# Nanobody variants against a DUF3303 domain-containing protein

Target, a DUF3303 domain-containing protein from the Terrabacteria group: MATYLVVHTPREEDGDEARPSSRVRALAERHGGEEARPRWIRAWSPDLHDERIFSLWEAVNADEILKTIASFGFLDTMDAHPVNVREWGPSDVLAVDPE

Starting nanobody (VHH): QVQLVESGGALVQPGGSLRLSCAASGFSISDNFMRWYRQAPGKEREWVATIDGRDGDTAYEDSVKGRFTISRDDARNTVYLQMNSLKPEDTAVYYCAKAERRFGRYWQITSWGQGTQVTVSS

In silico complex, binder last:
Amino acid sequence: MATYLVVHTPREEDGDEARPSSRVRALAERHGGEEARPRWIRAWSPDLHDERIFSLWEAVNADEILKTIASFGFLDTMDAHPVNVREWGPSDVLAVDPE
Amino acid sequence: QVQLVESGGALVQPGGSLRLSCAASGFSISDNFMRWYRQAPGKEREWVATIDGRDGDTAYEDSVKGRFTISRDDARNTVYLQMNSLKPEDTAVYYCAKAERRFGRYWQITSWGQGTQVTVSS
């Protein structure tokens, strides 16, 4: 299992957005649990003027995420770009002795 | 227990001004996006303005830019829409909404007010 950050970008030429609330709920129900495959962990919306979405996933590979997103219809209105990532933070830095 | 109560709708002449209020209860407007919508007879409800309660940033639908101003009073937990240079095309029921930003351009509305009528006519 690997961790992916997915950048979702709206297409400029899409007109009226479909109402995705039932699809988002279904995604959360099927892919939000700890045993889900792939697993949707979290998402972020940036400031008011940035229409992108950033989502965090666990998956075997990027294609697994893309197929899932597509099966819920989300690729109809947005492009998705998964990036394989490794998380680290202050505790990881502090756990290593200085040179 | 979330409630949104709009007020201030009236009959005004073209070129006039009007201030709408949206009193919120059951949540803090400073933690949320708040939006104004309007619905003219025979038309779909359309977005007018947004305020981000956290930092005060705003956005407007093109036809109201420069004429309408969304604002807030955090102490009163109230959102406002100042409408200037009113046109007959602005005639509608105006709704306040508590919203979440989802899927880029999609806004999930979690609560609606009951609306206040604005009529612009000579």

Numbering is sequential along each chain, with no antibody scheme. The site centres on an acidic target loop, S45 to E51, whose L48 touches all three of the binder's CDRs. CDR3 also reaches the target's hydrophobic patch (V24, I53, F74, M78) and its loop around R19 to S21.

All structures and binding effects here are predicted by computation, and none is measured in a lab. Each round mutates the reference, the best design so far, and is compared with it.

## The L48 loop and the hydrophobic patch

Round 1 changes G to Y at position 104 and W to R at position 107, both in CDR3, and ranks far worse. In the reference, G104 makes a backbone hydrogen bond with target E51, and W107 rests against target L48. The variant cannot be placed reliably, so crowding at 104 and lost aromatic packing at 107 are only possible causes.

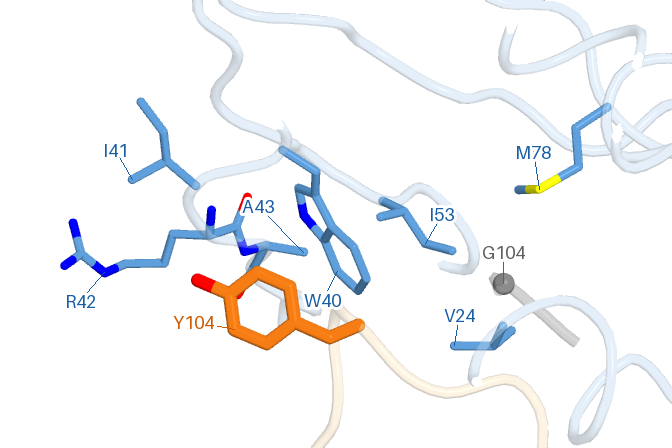
G to Y at position 104, overlaid on the earlier pose, with the old residue gray, the new one orange and target residues including W40, I53 and M78 blue. Here and below, any dashes link polar atoms that lie close in one sampled model; the description keeps to bonds found in a majority of the models.

Round 2, F to M at position 33 in CDR1 with T to S at position 58 in CDR2, gives a much poorer predicted binder. F33 normally touches target L48, and the T58 backbone bonds to target H49. Both mutations look mild, and without a trustworthy pose neither can be singled out.

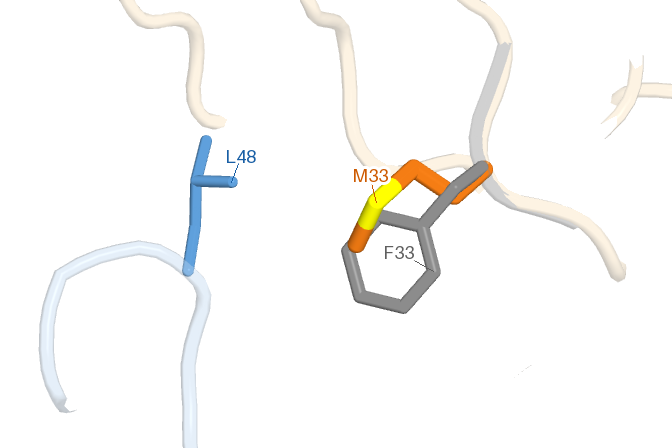
F to M at position 33 beside target L48, overlaid on the earlier pose.

Round 3 pairs D to V at position 57 in CDR2 with R to T at position 101 in CDR3, and is predicted to bind much more weakly. D57 hydrogen-bonds to target H49, while R101 reaches the target backbone at D47, L48 and D50. No dependable pose emerges, but valine's side chain cannot hydrogen-bond and threonine is probably too short to replace arginine.

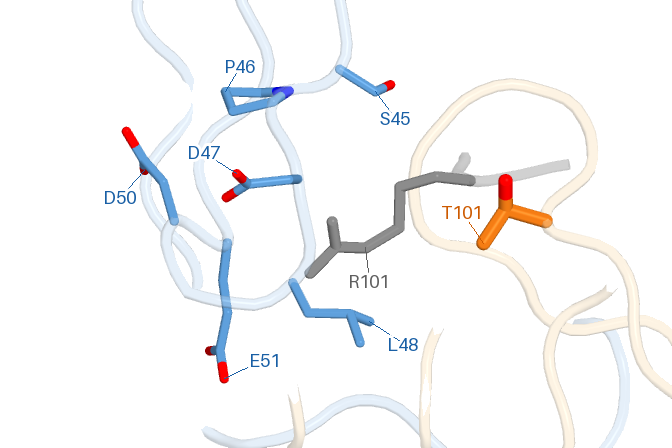
R to T at position 101, with target S45, D47, L48 and D50.

In round 4, T to W at position 58 and F to L at position 103 rank far worse. The reference has the T58 backbone on target H49 and F103 in the hydrophobic patch. Leucine may underfill that patch, or tryptophan may crowd the loop; the variant's placement is too uncertain to tell.

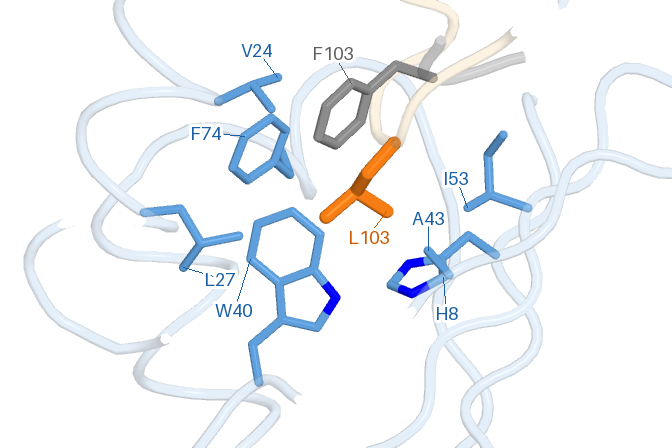
F to L at position 103, among target V24, W40, I53 and F74.

## CDR3 between target E51 and R23

Round 5 makes R to F at position 101 and Y to R at position 106, leaving the design less likely to bind, by the model. Phenylalanine cannot supply R101's side-chain hydrogen bonds, and Y106 normally lies along target R19, P20 and S21, where another positive charge may be unwelcome. The new contacts are unresolved.

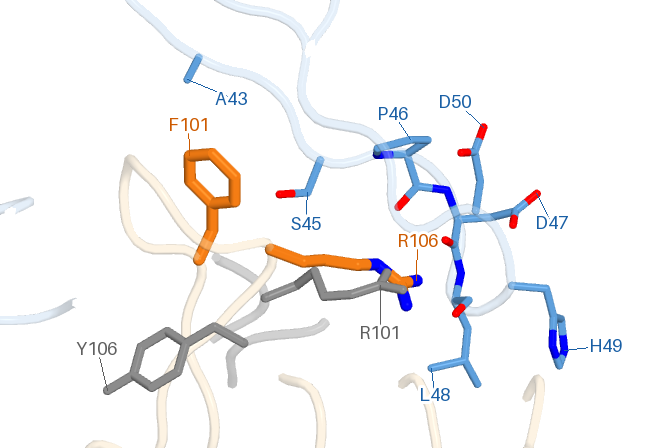
R to F at position 101 and Y to R at position 106, overlaid on the earlier pose with target S45 to D50.

Round 6, G to F at position 104 with R to G at position 105, ranks about the same and is not kept. R105's salt bridge to target E51 and bonds to the target backbone go, and G105 only grazes the surface. The binder shifts, and F104 settles against target H8, W40, I53, F74 and M78. New hydrophobic packing plausibly offsets the lost polar contacts.

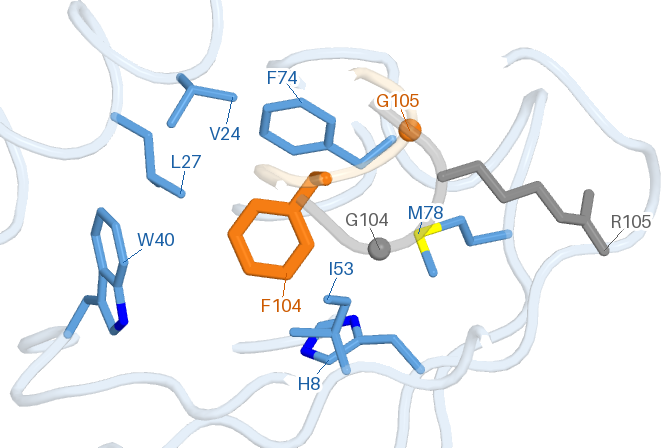
G to F at position 104 and R to G at position 105 near target W40, I53 and F74, with the old binder overlaid on the new pose.

Round 7 changes Y to E at position 106, ranks far better and becomes the reference. Where tyrosine lies along target R19 to S21, glutamate hydrogen-bonds to S21 and forms a salt bridge with target R23. Nearby, binder R102 picks up target V24 as F103 leaves it. A smaller, acidic side chain seems to suit this arginine-bearing stretch.

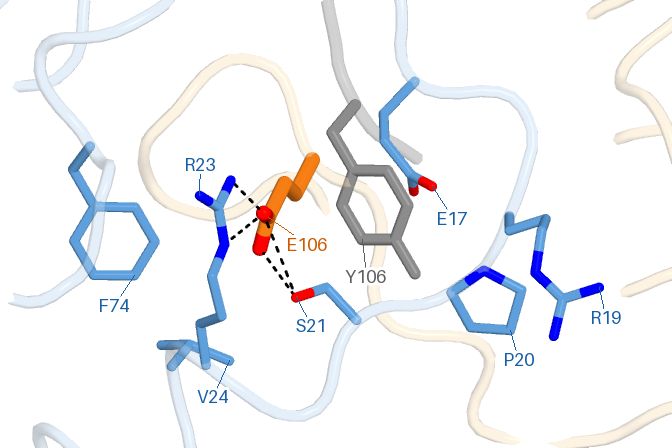
Y to E at position 106, with target R19, S21 and R23.

Round 8, E to T at position 106, is predicted to be harmless, though E106 stays. Threonine touches target R19 and makes neither the S21 bond nor the R23 salt bridge. That suggests the previous gain owes more to removing the bulky ring than to adding charge.

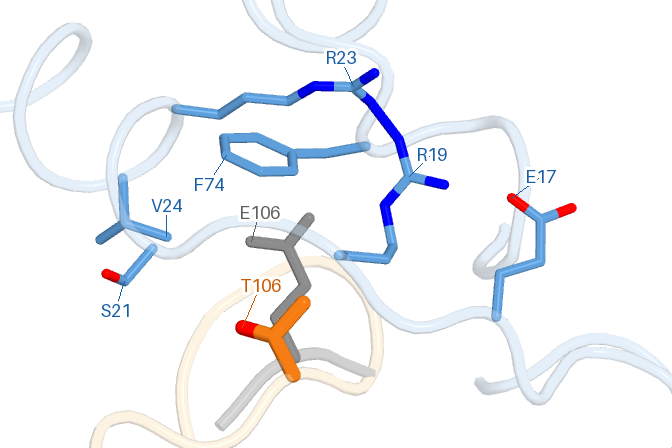
E to T at position 106, with target R19, S21 and R23.

Round 9 combines R to Y at position 105 with E to Y at position 106, and predicted binding is much weaker. Neither tyrosine can form the salt bridges to target E51 and R23, and no reliable pose results. Restoring Y106 could explain much of the drop by itself.

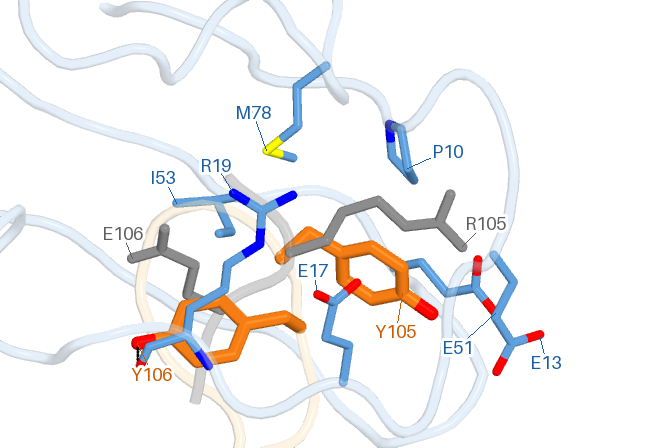
R to Y at position 105 and E to Y at position 106, with target P10, R19 and E51.

## CDR2 and CDR3 along the acidic loop

Round 10, D to N at position 55 with T to R at position 110, is predicted to be helpful, and both carry forward. In CDR2, D55 sits near the like charge of target D47, whereas neutral N55 hydrogen-bonds to it. Position 110 in CDR3 has no stable target contact before or after. Relieved repulsion is the likelier explanation, although the mutations are not tested separately.

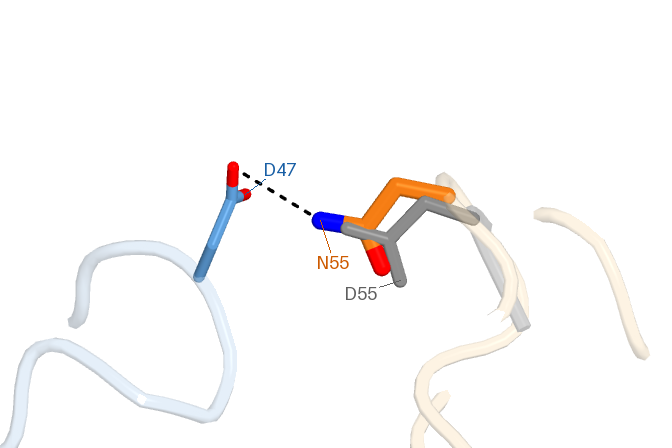
D to N at position 55, beside target D47.

With D to Q at position 57 and R to I at position 102, round 11 is predicted to bind more tightly and becomes the reference. Q57 keeps the packing against target L48 and H49 and adds hydrogen bonds to their backbone. I102 touches target V24 as arginine does, perhaps as a better match for that nonpolar side chain.

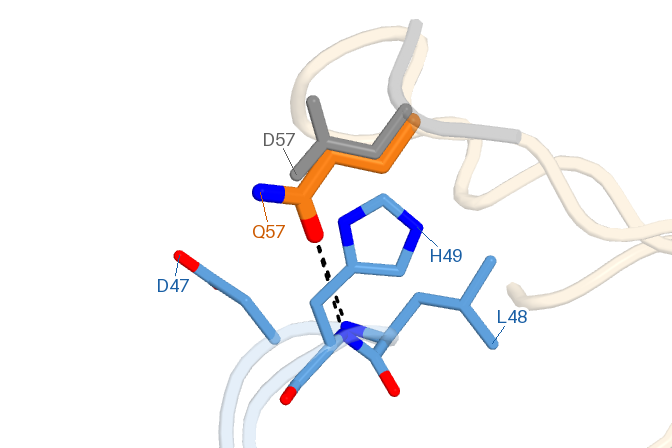
D to Q at position 57, with target D47, L48 and H49.

Round 12 tries R to L at position 101 and E to R at position 106, and ranks far worse. By now R101 forms a salt bridge with target E51, as E106 does with target R23. Neither replacement can keep that pairing, and the model finds no convincing way to dock the variant.

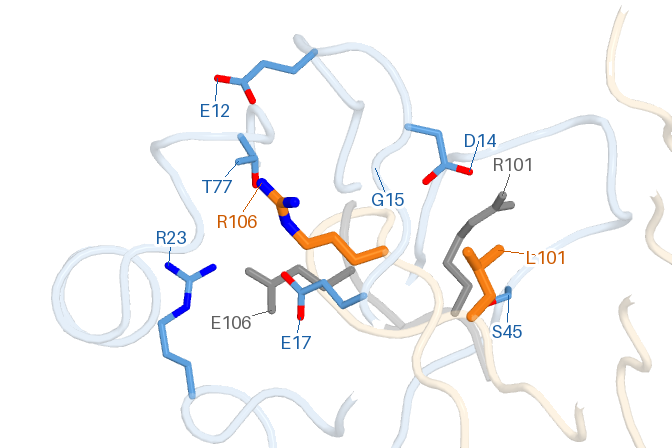
R to L at position 101 and E to R at position 106, with target E17, R23 and S45.

Round 13 reverts Q to D at position 57, with essentially no change in rank, so Q57 stays. Aspartate still lies against target L48 and H49 but loses the bonds to their backbone. Those bonds therefore seem dispensable, pointing to I102 as the main source of round 11's gain.

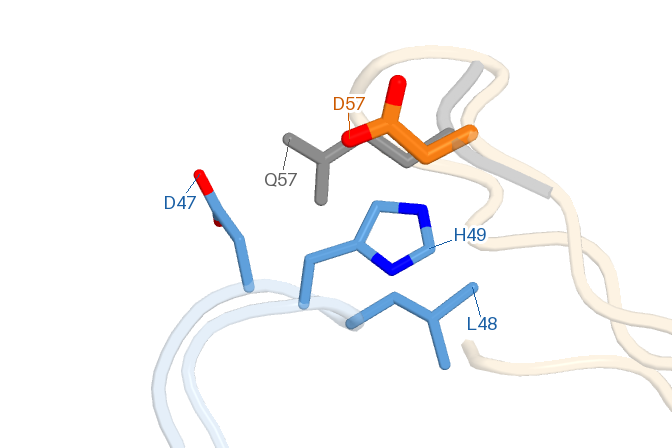
Q to D at position 57, with target D47, L48 and H49.

Round 14, T to Y at position 58 with R to Y at position 101, is a poorer predicted binder. Position 58 keeps its backbone bond to target H49. Y101 still touches target E51 and I53 but gives up the salt bridge and the L48 contacts, making it the stronger suspect.

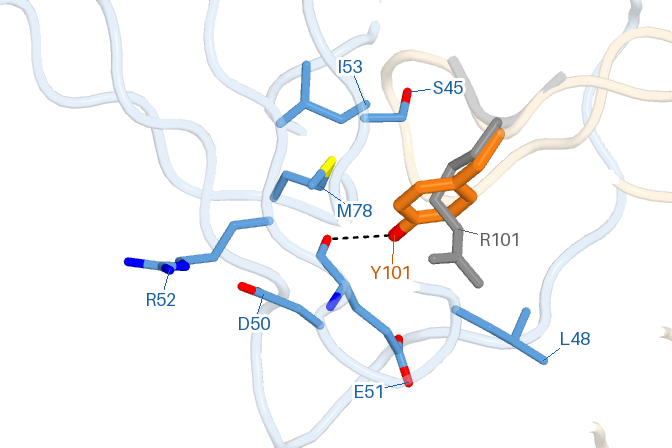
R to Y at position 101, with target L48, E51 and I53.

## The CDR3 tip

Round 15 changes only E to R at position 106 and is predicted to be very harmful. The links to target S21 and R23 vanish, and arginine merely brushes target E17. A long cation probably fits poorly near target R19 and R23, and this mutation alone could account for round 12.

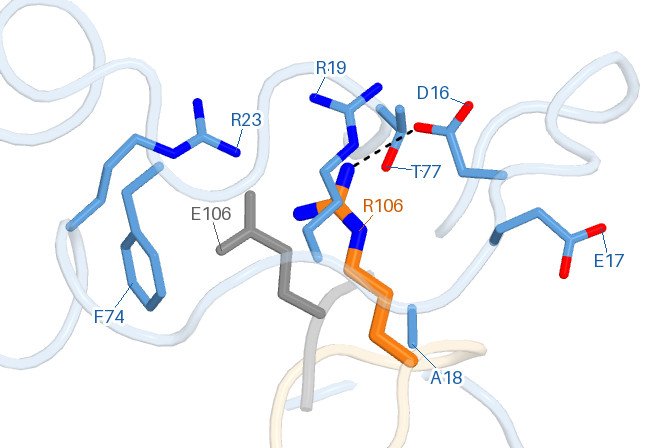
E to R at position 106, with target E17, R19 and R23.

In round 16, G to M at position 104 and R to F at position 105 make binding far less likely, by the model. The G104 backbone now bonds to target T77, while R105 engages target E51 and the backbone of E13 and D14. Phenylalanine cannot make those side-chain bonds, but the variant's pose is too doubtful to assign a cause.

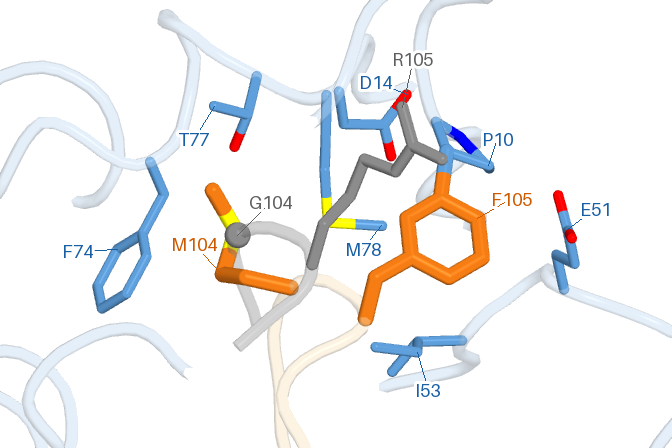
G to M at position 104 and R to F at position 105, with target D14, E51 and T77.

Round 17, G to F at position 104 with E to R at position 106, ranks far worse. The binder shifts: F104 keeps the backbone bond to target T77 and lies against target S21, R23 and V24, while position 106 swaps its R23 salt bridge for one with target E51. These reasonable-looking contacts do not explain the drop, though it matches R106 alone.

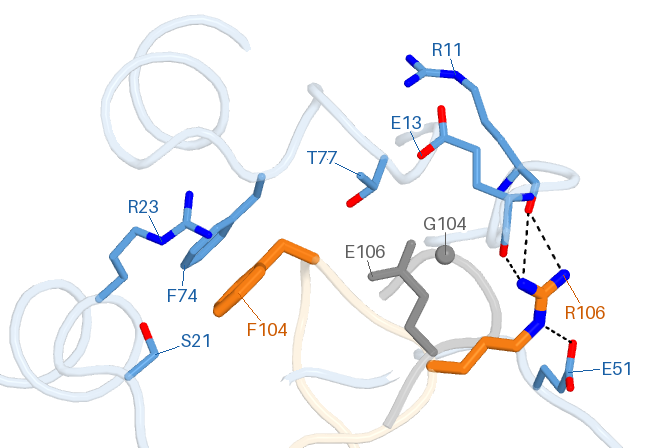
G to F at position 104 and E to R at position 106 near target R23, E51 and T77, with the old binder overlaid on the new pose.

## The whole interface

The best design is the round 11 reference: QVQLVESGGALVQPGGSLRLSCAASGFSISDNFMRWYRQAPGKEREWVATIDGRNGQTAYEDSVKGRFTISRDDARNTVYLQMNSLKPEDTAVYYCAKAERIFGREWQIRSWGQGTQVTVSS

It carries N55, Q57, I102, E106 and R110, ranks far better than the start, and has a confidently predicted interface.

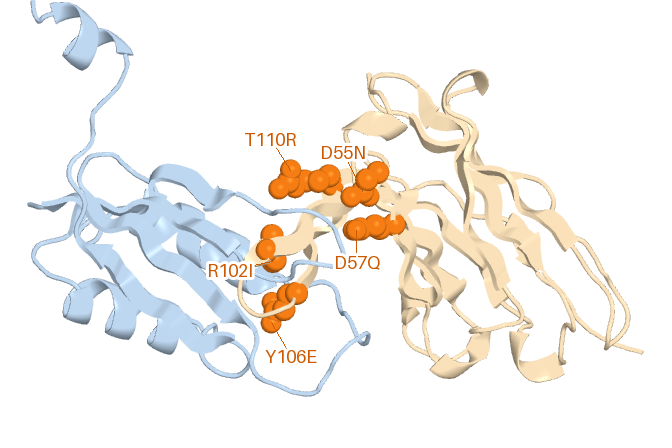
The final complex, target pale blue and binder pale orange, with side chains that differ from the start as orange spheres.

The predictions favor a binder that surrounds target L48, here with F33, T50, Q57 and W107, and covers the hydrophobic patch with nonpolar side chains such as I102 and F103. They also favor arginines at 101 and 105, which pair with target E51 and bond to the target backbone. Most of this evidence comes from paired mutations, and losing R105 is tolerated once, alongside F104.

At the edges, the model prefers a neutral hydrogen-bonding residue at 55, accepts Q or D at 57, and does about equally well with E or T at 106. It argues against tyrosine or arginine at 106, replacing R101, and probably an acid at 55 facing target D47. Enlarging G104 brings no predicted gain in any combination tried.